Fitting a minibinder to an acidic, aromatic surface

A surface that mixes carboxylates with tyrosine rings poses a chemical problem: a binder must cover the rings without stripping water from charges that it leaves unpaired. The target here, a putative DNA-binding protein from Cyclobacteriaceae, presents such a surface to a helical minibinder of 63 residues. Every structure and binding effect below is computed, not measured.

Target sequence: MLHPKKDEEFVVALLQREEGETLDFKQSITNIEKIAKTITAFANTAGGQIVIGISDNKQVLGIDEYEEMYMIDKAANELCQPPVTIEYELFTYQEFSDKDIDPEEKNILIVNIKKSSKLHYLKNNNGQLLLYRRVKDKTLPQN

Starting binder: MSEAQRILRAMIRQTKQALADADAENRRLGTGDAAVRALVETLRVTLMTTKEKLYLVRKADDQ

Folding the sequences together gives this model.
Amino acid sequence: MLHPKKDEEFVVALLQREEGETLDFKQSITNIEKIAKTITAFANTAGGQIVIGISDNKQVLGIDEYEEMYMIDKAANELCQPPVTIEYELFTYQEFSDKDIDPEEKNILIVNIKKSSKLHYLKNNNGQLLLYRRVKDKTLPQN
Amino acid sequence: MSEAQRILRAMIRQTKQALADADAENRRLGTGDAAVRALVETLRVTLMTTKEKLYLVRKADDQ
């Protein structure tokens, strides 16, 4: 069972970080194949974290963490060959708003991916095995 | 497709609606009613537990 952590200083520090070789922000997972590319790229390069529930402009939007986990599990186990091991962390964040008398608590999911000793391939819809690497803040194909 | 998944999704919808109603009442009362605050918290826990159950059932059904 995933236990939410309340660590406001950690979340505030996280919001100030930029995407890079080991860090990617996502608002939510809408394309399993696309996220599987990033999962393999982190595993093949230096490891990293995918932070889900934060918009492009660093707003904490909240998520259904179990829906996101299902999407990540499916990507990591079904589209990554060999499968990539995922470790999850859940944070709860409460952001004060002028319109809210009782501010809403919002969840942030952190998807932890260690650098693997093996190369992981992405299996696309055509059944092709493709290799990806993390280069700066981008997930790029590798020849 | 699974009957269990359909029941759990319906429970989530119903719990979300109940939570929205309880949250609105809590805000109307300025969070001054302990019973309404407790109801909100109970509904939040119920929603989280039901979502976790759906997640586990979906994974089991995928096998």

Each round makes substitutions in the parent sequence, the best design so far. Residues belong to the binder unless marked as the target's.

Problem 1. On the binder's second helix, K51 forms a salt bridge with target D64. Y55 lies against target Y66, M69 and Y70 and hydrogen-bonds to target D73, while R58 pairs with target E67 and rests on target Y70. With K51R, Y55I and R58N, does the binder become less sticky?

Solution. Yes, it is predicted to be far less sticky, and no reliable complex emerges. Losing a ring and a charge probably hurts, but the effects cannot be separated.

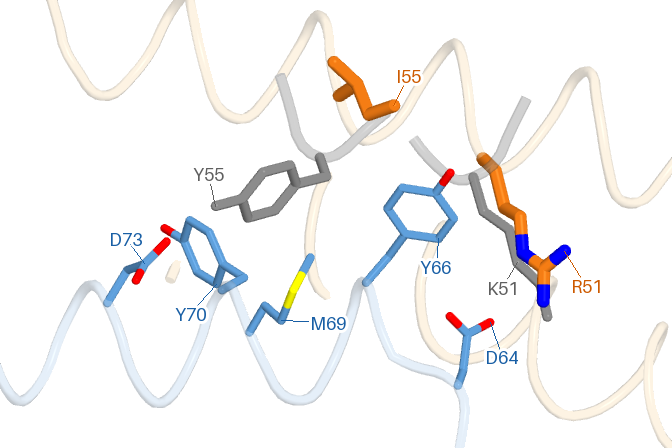
Y55I and K51R with target D64, Y66, M69, Y70 and D73; old side chains are gray, new ones orange and target residues blue. These views use one predicted model apiece and draw its polar contacts as dashes; the text counts only contacts that most of the models share.

Problem 2. Y55 and K59 both engage target D73, the lysine through a salt bridge. Does the variant with Y55W and K59N bind less or more avidly than the parent sequence?

Solution. Far less avidly, by prediction, with no clear binding mode. Indole's bulk or the loss of the aspartate's partners may be responsible.

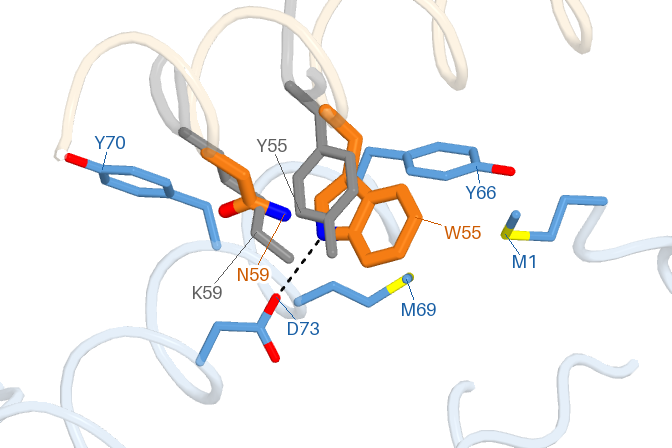
Y55W and K59N with target Y66, M69, Y70 and D73.

Problem 3. K51F puts a phenyl ring in place of the lysine paired with target D64. Should it be a priority to make?

Solution. No, predicted binding falls sharply, and the binder's placement becomes uncertain. This lone substitution suggests that the salt bridge matters.

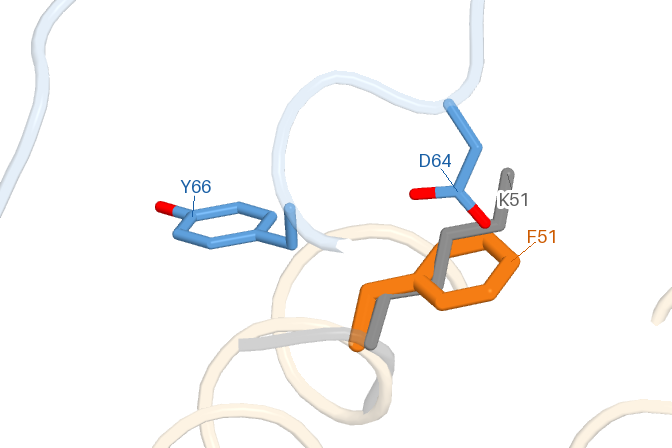
K51F, overlaid on the parent's pose, with target D64 and Y66.

Problem 4. L54 grazes target E67, the partner of R58. With L54K and R58K, does the binder hold on as well as before?

Solution. No, its modelled hold is far weaker, with no convincing arrangement. Extra positive charge alone is apparently not enough.

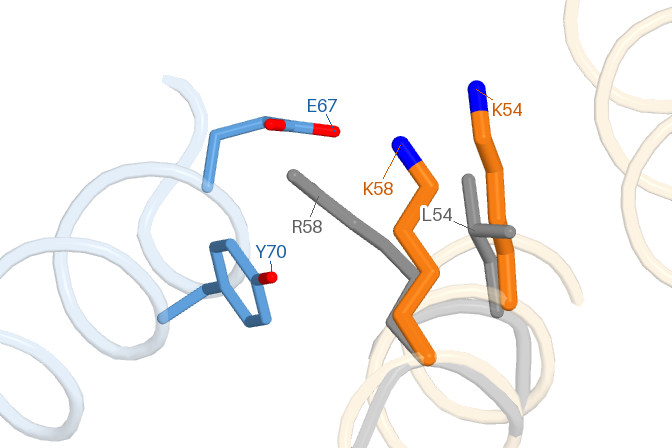
R58K and L54K, overlaid on the parent's pose, with target E67 and Y70.

Problem 5. K51D reverses the charge facing target D64. Does it favour or disfavour binding?

Solution. It strongly disfavours predicted binding. No dependable complex results, plausibly because the carboxylates repel.

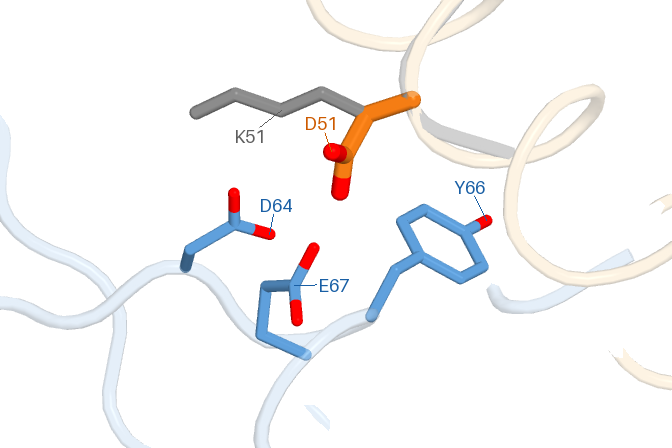
K51D, overlaid on the parent's pose, with target D64, Y66 and E67.

Problem 6. R9, on the first helix, brushes target E67, and E52, on the second, sits against target M1 and Y66. Do R9K and E52D make the binder less sticky?

Solution. Yes, far less in the prediction, although both charges are preserved. With no trustworthy structure, shorter reach is only a possible explanation.

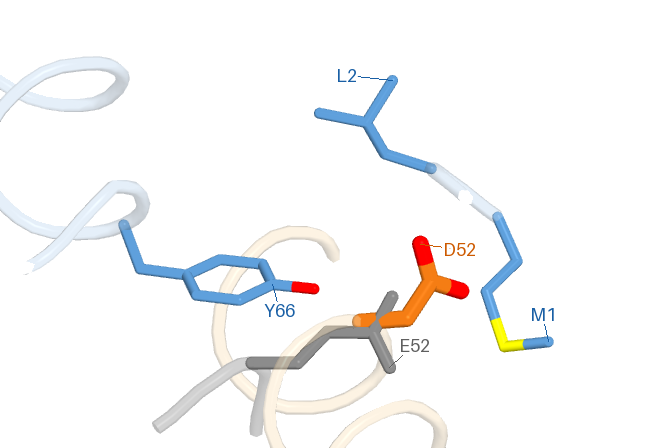
E52D with target M1, L2 and Y66.

Problem 7. E52Y replaces the acid beside target M1 and Y66 with a phenol. Is binding less or more avid?

Solution. More avid, as computed, and E52Y joins the parent sequence. Y52 keeps the same neighbours, while R27 on the first helix now meets target D102. A ring probably suits methionine and tyrosine better than a carboxylate does.

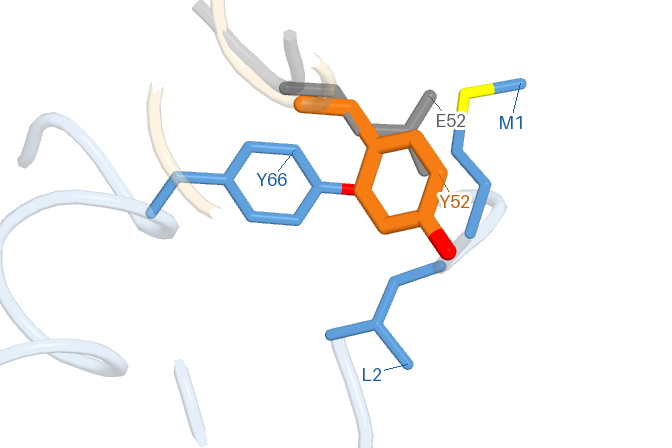
E52Y with target M1, L2 and Y66.

Problem 8. Y52W enlarges the ring beside target M1 and Y66, and R58M removes the charge paired with target E67. Does this variant deserve priority?

Solution. No, predicted binding falls. W52 keeps its neighbours, and M58 retains target Y70 but loses the salt bridge, the likely cost. K51 shifts toward target E65 and Y66, while K16 pairs with target D64.

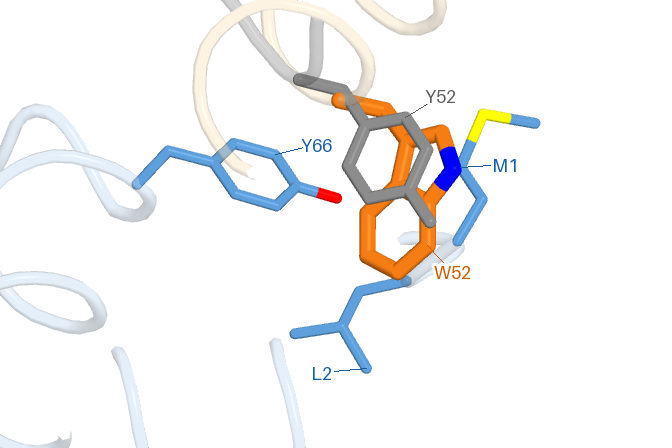
Y52W with target M1, L2 and Y66.

Problem 9. R44, on the second helix, has no steady partner, whereas R58 engages target E67 and Y70. With R44Y and R58M, does the binder hold on as well?

Solution. No, it is expected to hold far less well. Y44 only skims target P4, M58 keeps just target Y70, and K51 again shifts toward target E65 and Y66. The missing arginine at 58 is the common suspect.

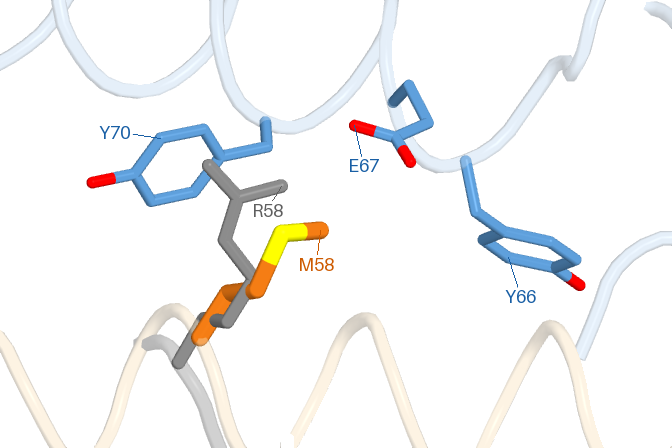
R58M with target Y66, E67 and Y70.

Problem 10. R58L alone replaces the arginine that meets target E67 and Y70. Does it favour or disfavour binding?

Solution. It heavily disfavours modelled binding. Leucine still touches target Y70, but the salt bridge goes, as does the packing of K51 on target D64 and of Y55 on target D73. K16 pairs with target D64, and R44 with target E105 while nearing the like-charged target K6. Hydrophobic contact apparently cannot replace arginine's charged tip.

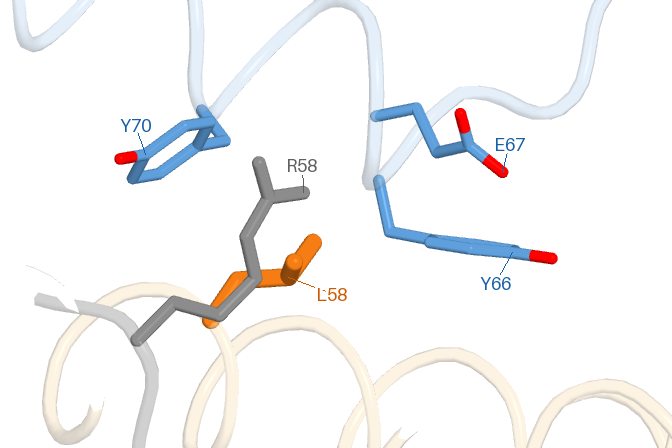
R58L with target Y66, E67 and Y70.

Problem 11. R44 lacks a steady contact, and M48, a helical turn along, now lies against target M1. Do R44K and M48H make the binder less sticky?

Solution. No, it is predicted to become stickier, and both are carried forward. K44 pairs with target E105. H48 nestles against target M1, P4 and Y66, hydrogen-bonding to target E65, Y66 and the L2 backbone. Either residue's new polar contacts could explain the gain.

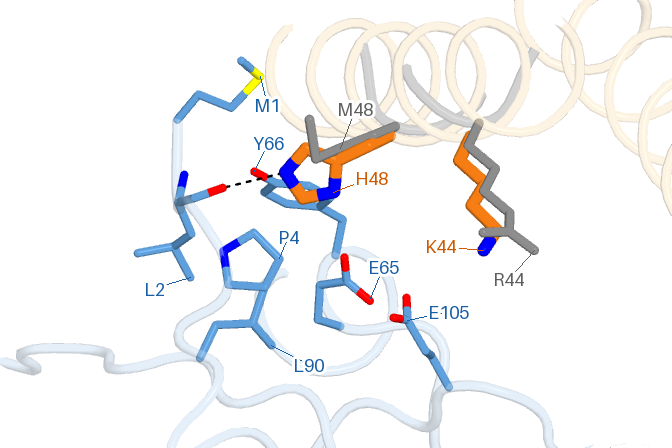
M48H and R44K with target M1, L2, P4, E65, Y66 and E105.

Problem 12. Neither T31 in the loop nor V57 on the second helix steadily touches the target. With T31G and V57A, is binding less or more avid?

Solution. About equally avid, by prediction, so the parent sequence stays. The new residues also lack steady contacts, which probably explains the indifference.

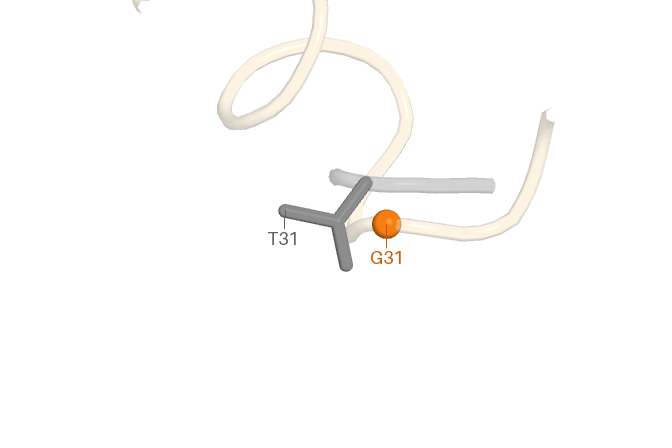
T31G, with no target residue near enough to draw.

Problem 13. K51 pairs with target D64, Y52 covers target M1 and Y66, and R58 engages target E67 and Y70. Should K51A with Y52H and R58W be prioritized?

Solution. No, computed binding drops steeply, leaving no credible complex. Removing positive charges that face acids is a likely cause.

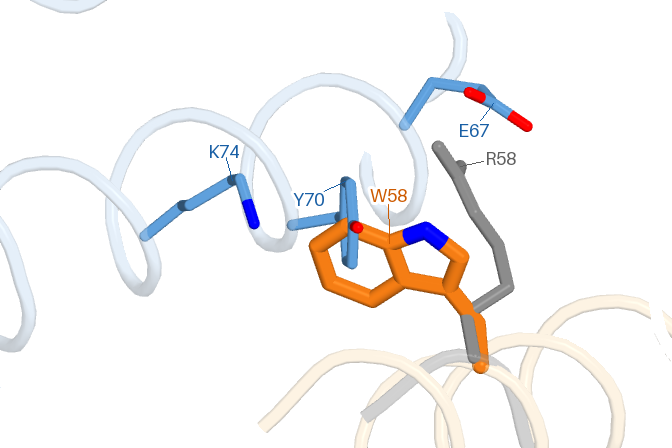
R58W, overlaid on the parent's pose, with target E67, Y70 and K74.

Problem 14. L54 lightly touches target E67, with which R58 pairs. With L54Y and R58M, does the binder keep its hold?

Solution. No, its predicted hold is much weaker. Y54 merely brushes target E67, and M58 keeps only target Y70. K16 pairs with target D64, while H48 loses its hydrogen bond to target Y66. The added ring seemingly cannot offset the lost charge.

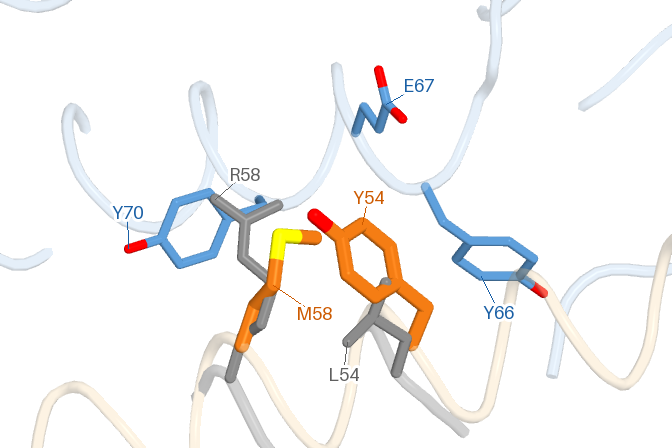
R58M and L54Y with target Y66, E67 and Y70.

Problem 15. K51F and R58L replace the partners of target D64 and E67 with hydrophobic side chains. Do they favour or disfavour binding?

Solution. They greatly disfavour predicted binding, and the binding mode is unresolved. This agrees with each substitution's effect alone.

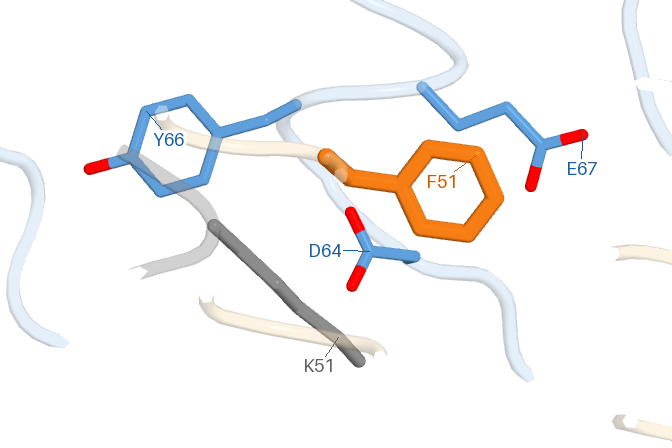
K51F with target D64, Y66 and E67.

Problem 16. L47, on the second helix, has no steady contact. H48 meets target M1, L2, P4, E65 and Y66, and K51 pairs with target D64. Do L47E, H48R and K51R make the binder less sticky?

Solution. No, it is modelled as stickier, and all three enter the parent sequence. R51 pairs with both target D64 and E65, perhaps helped by its broad guanidinium group. However, E47 finds no partner, R48 keeps only target M1, and K44 loses target E105. The contacts do not fully explain the gain, and no single substitution can be credited.

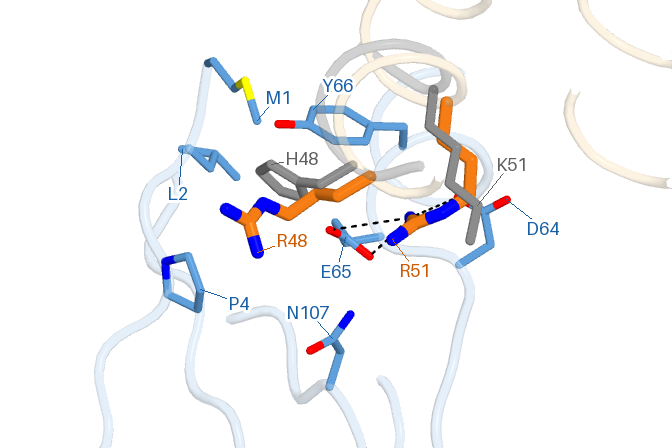
H48R and K51R with target M1, L2, P4, D64, E65 and Y66.

Problem 17. R9 and R58 now both pair with target E67, while R27 grazes target D102. With R9D, R27L and R58E, is binding less or more avid?

Solution. Far less avid, as computed. D9 loses contact, L27 leans on target I101, and E58 retains only target Y70. Turning the partners of target E67 into acids probably accounts for the fall.

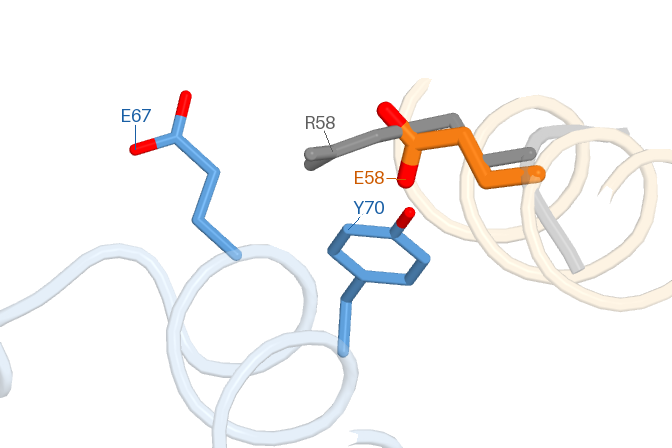
R58E with target E67 and Y70.

Problem 18. R27 skims target D102, Y55 hydrogen-bonds to target D73 amid its ring contacts, and R58 pairs with target E67. Does R27S with Y55F and R58I merit priority?

Solution. No, expected binding falls greatly, with no reliable placement. Losing R58 could suffice, so the value of the Y55 hydroxyl remains unknown.

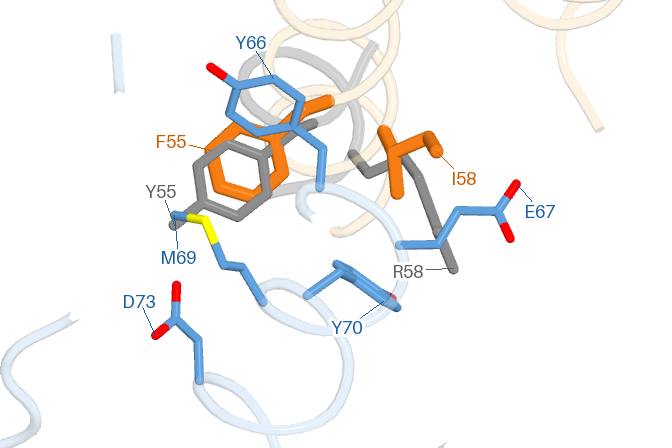
Y55F and R58I with target Y66, E67, M69, Y70 and D73.

Problem 19. R27 brushes target D102, and R58 meets target E67 and Y70. Y52 rests on target M1 and Y66 and now hydrogen-bonds to that methionine's backbone. With R27N, Y52V and R58K, does the binder hold on as well?

Solution. No, it is predicted to hold far less well, without a well-defined complex. Valine may cover too little, or lysine may imitate arginine poorly; this round cannot tell which.

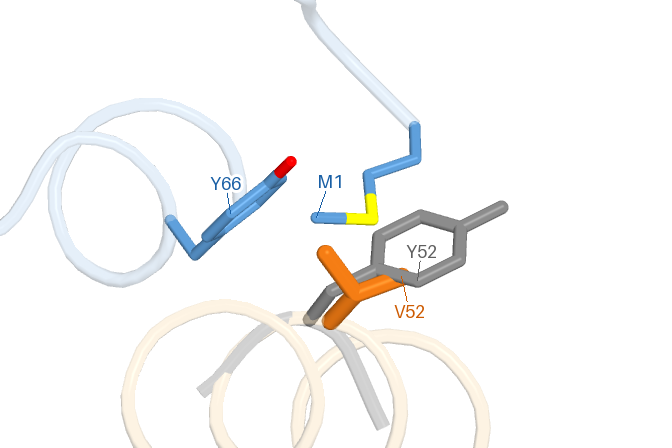
Y52V, overlaid on the parent's pose, with target M1 and Y66.

The best design overall comes from round 16 and carries R44K, L47E, M48R, K51R and E52Y relative to the start. It is predicted to bind far better than the starting binder, with a confidently modelled interface.

Final binder: MSEAQRILRAMIRQTKQALADADAENRRLGTGDAAVRALVETLKVTERTTRYKLYLVRKADDQ

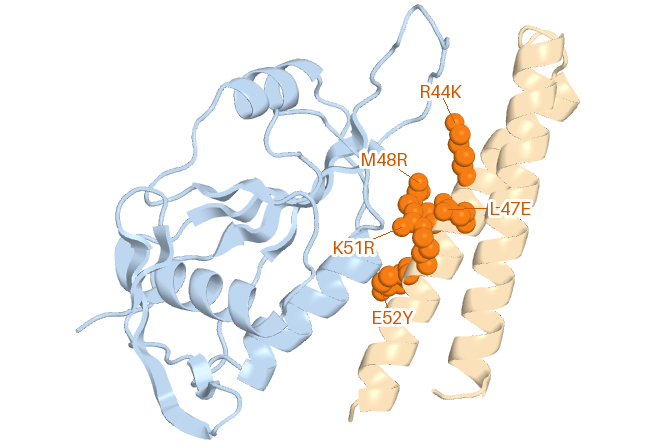
The whole final complex, with the target pale blue, the binder pale orange and side chains that differ from the start as orange spheres.

The predictions favour a helix with aromatic residues at the centre of its binding face and positive charges on either side. Tyrosine suits position 52, against target M1 and Y66. Y55 covers target Y66, M69 and Y70 and shares target D73 with K59, although neither binder residue is varied alone. Position 51 favours lysine or arginine beside target D64, with arginine also reaching target E65. Position 58 favours arginine, which combines a salt bridge to target E67 with packing on target Y70.

At the edges, R9 also pairs with target E67, D62 meets target Y70 and K74 despite lying near the like-charged target E78, and position 48 accommodates histidine or arginine beside target M1. The predictions argue against an acid or a hydrophobic ring at 51, and most consistently against replacing R58: every variant that does so has weaker computed binding, even those with lysine there, though lysine appears only alongside other substitutions.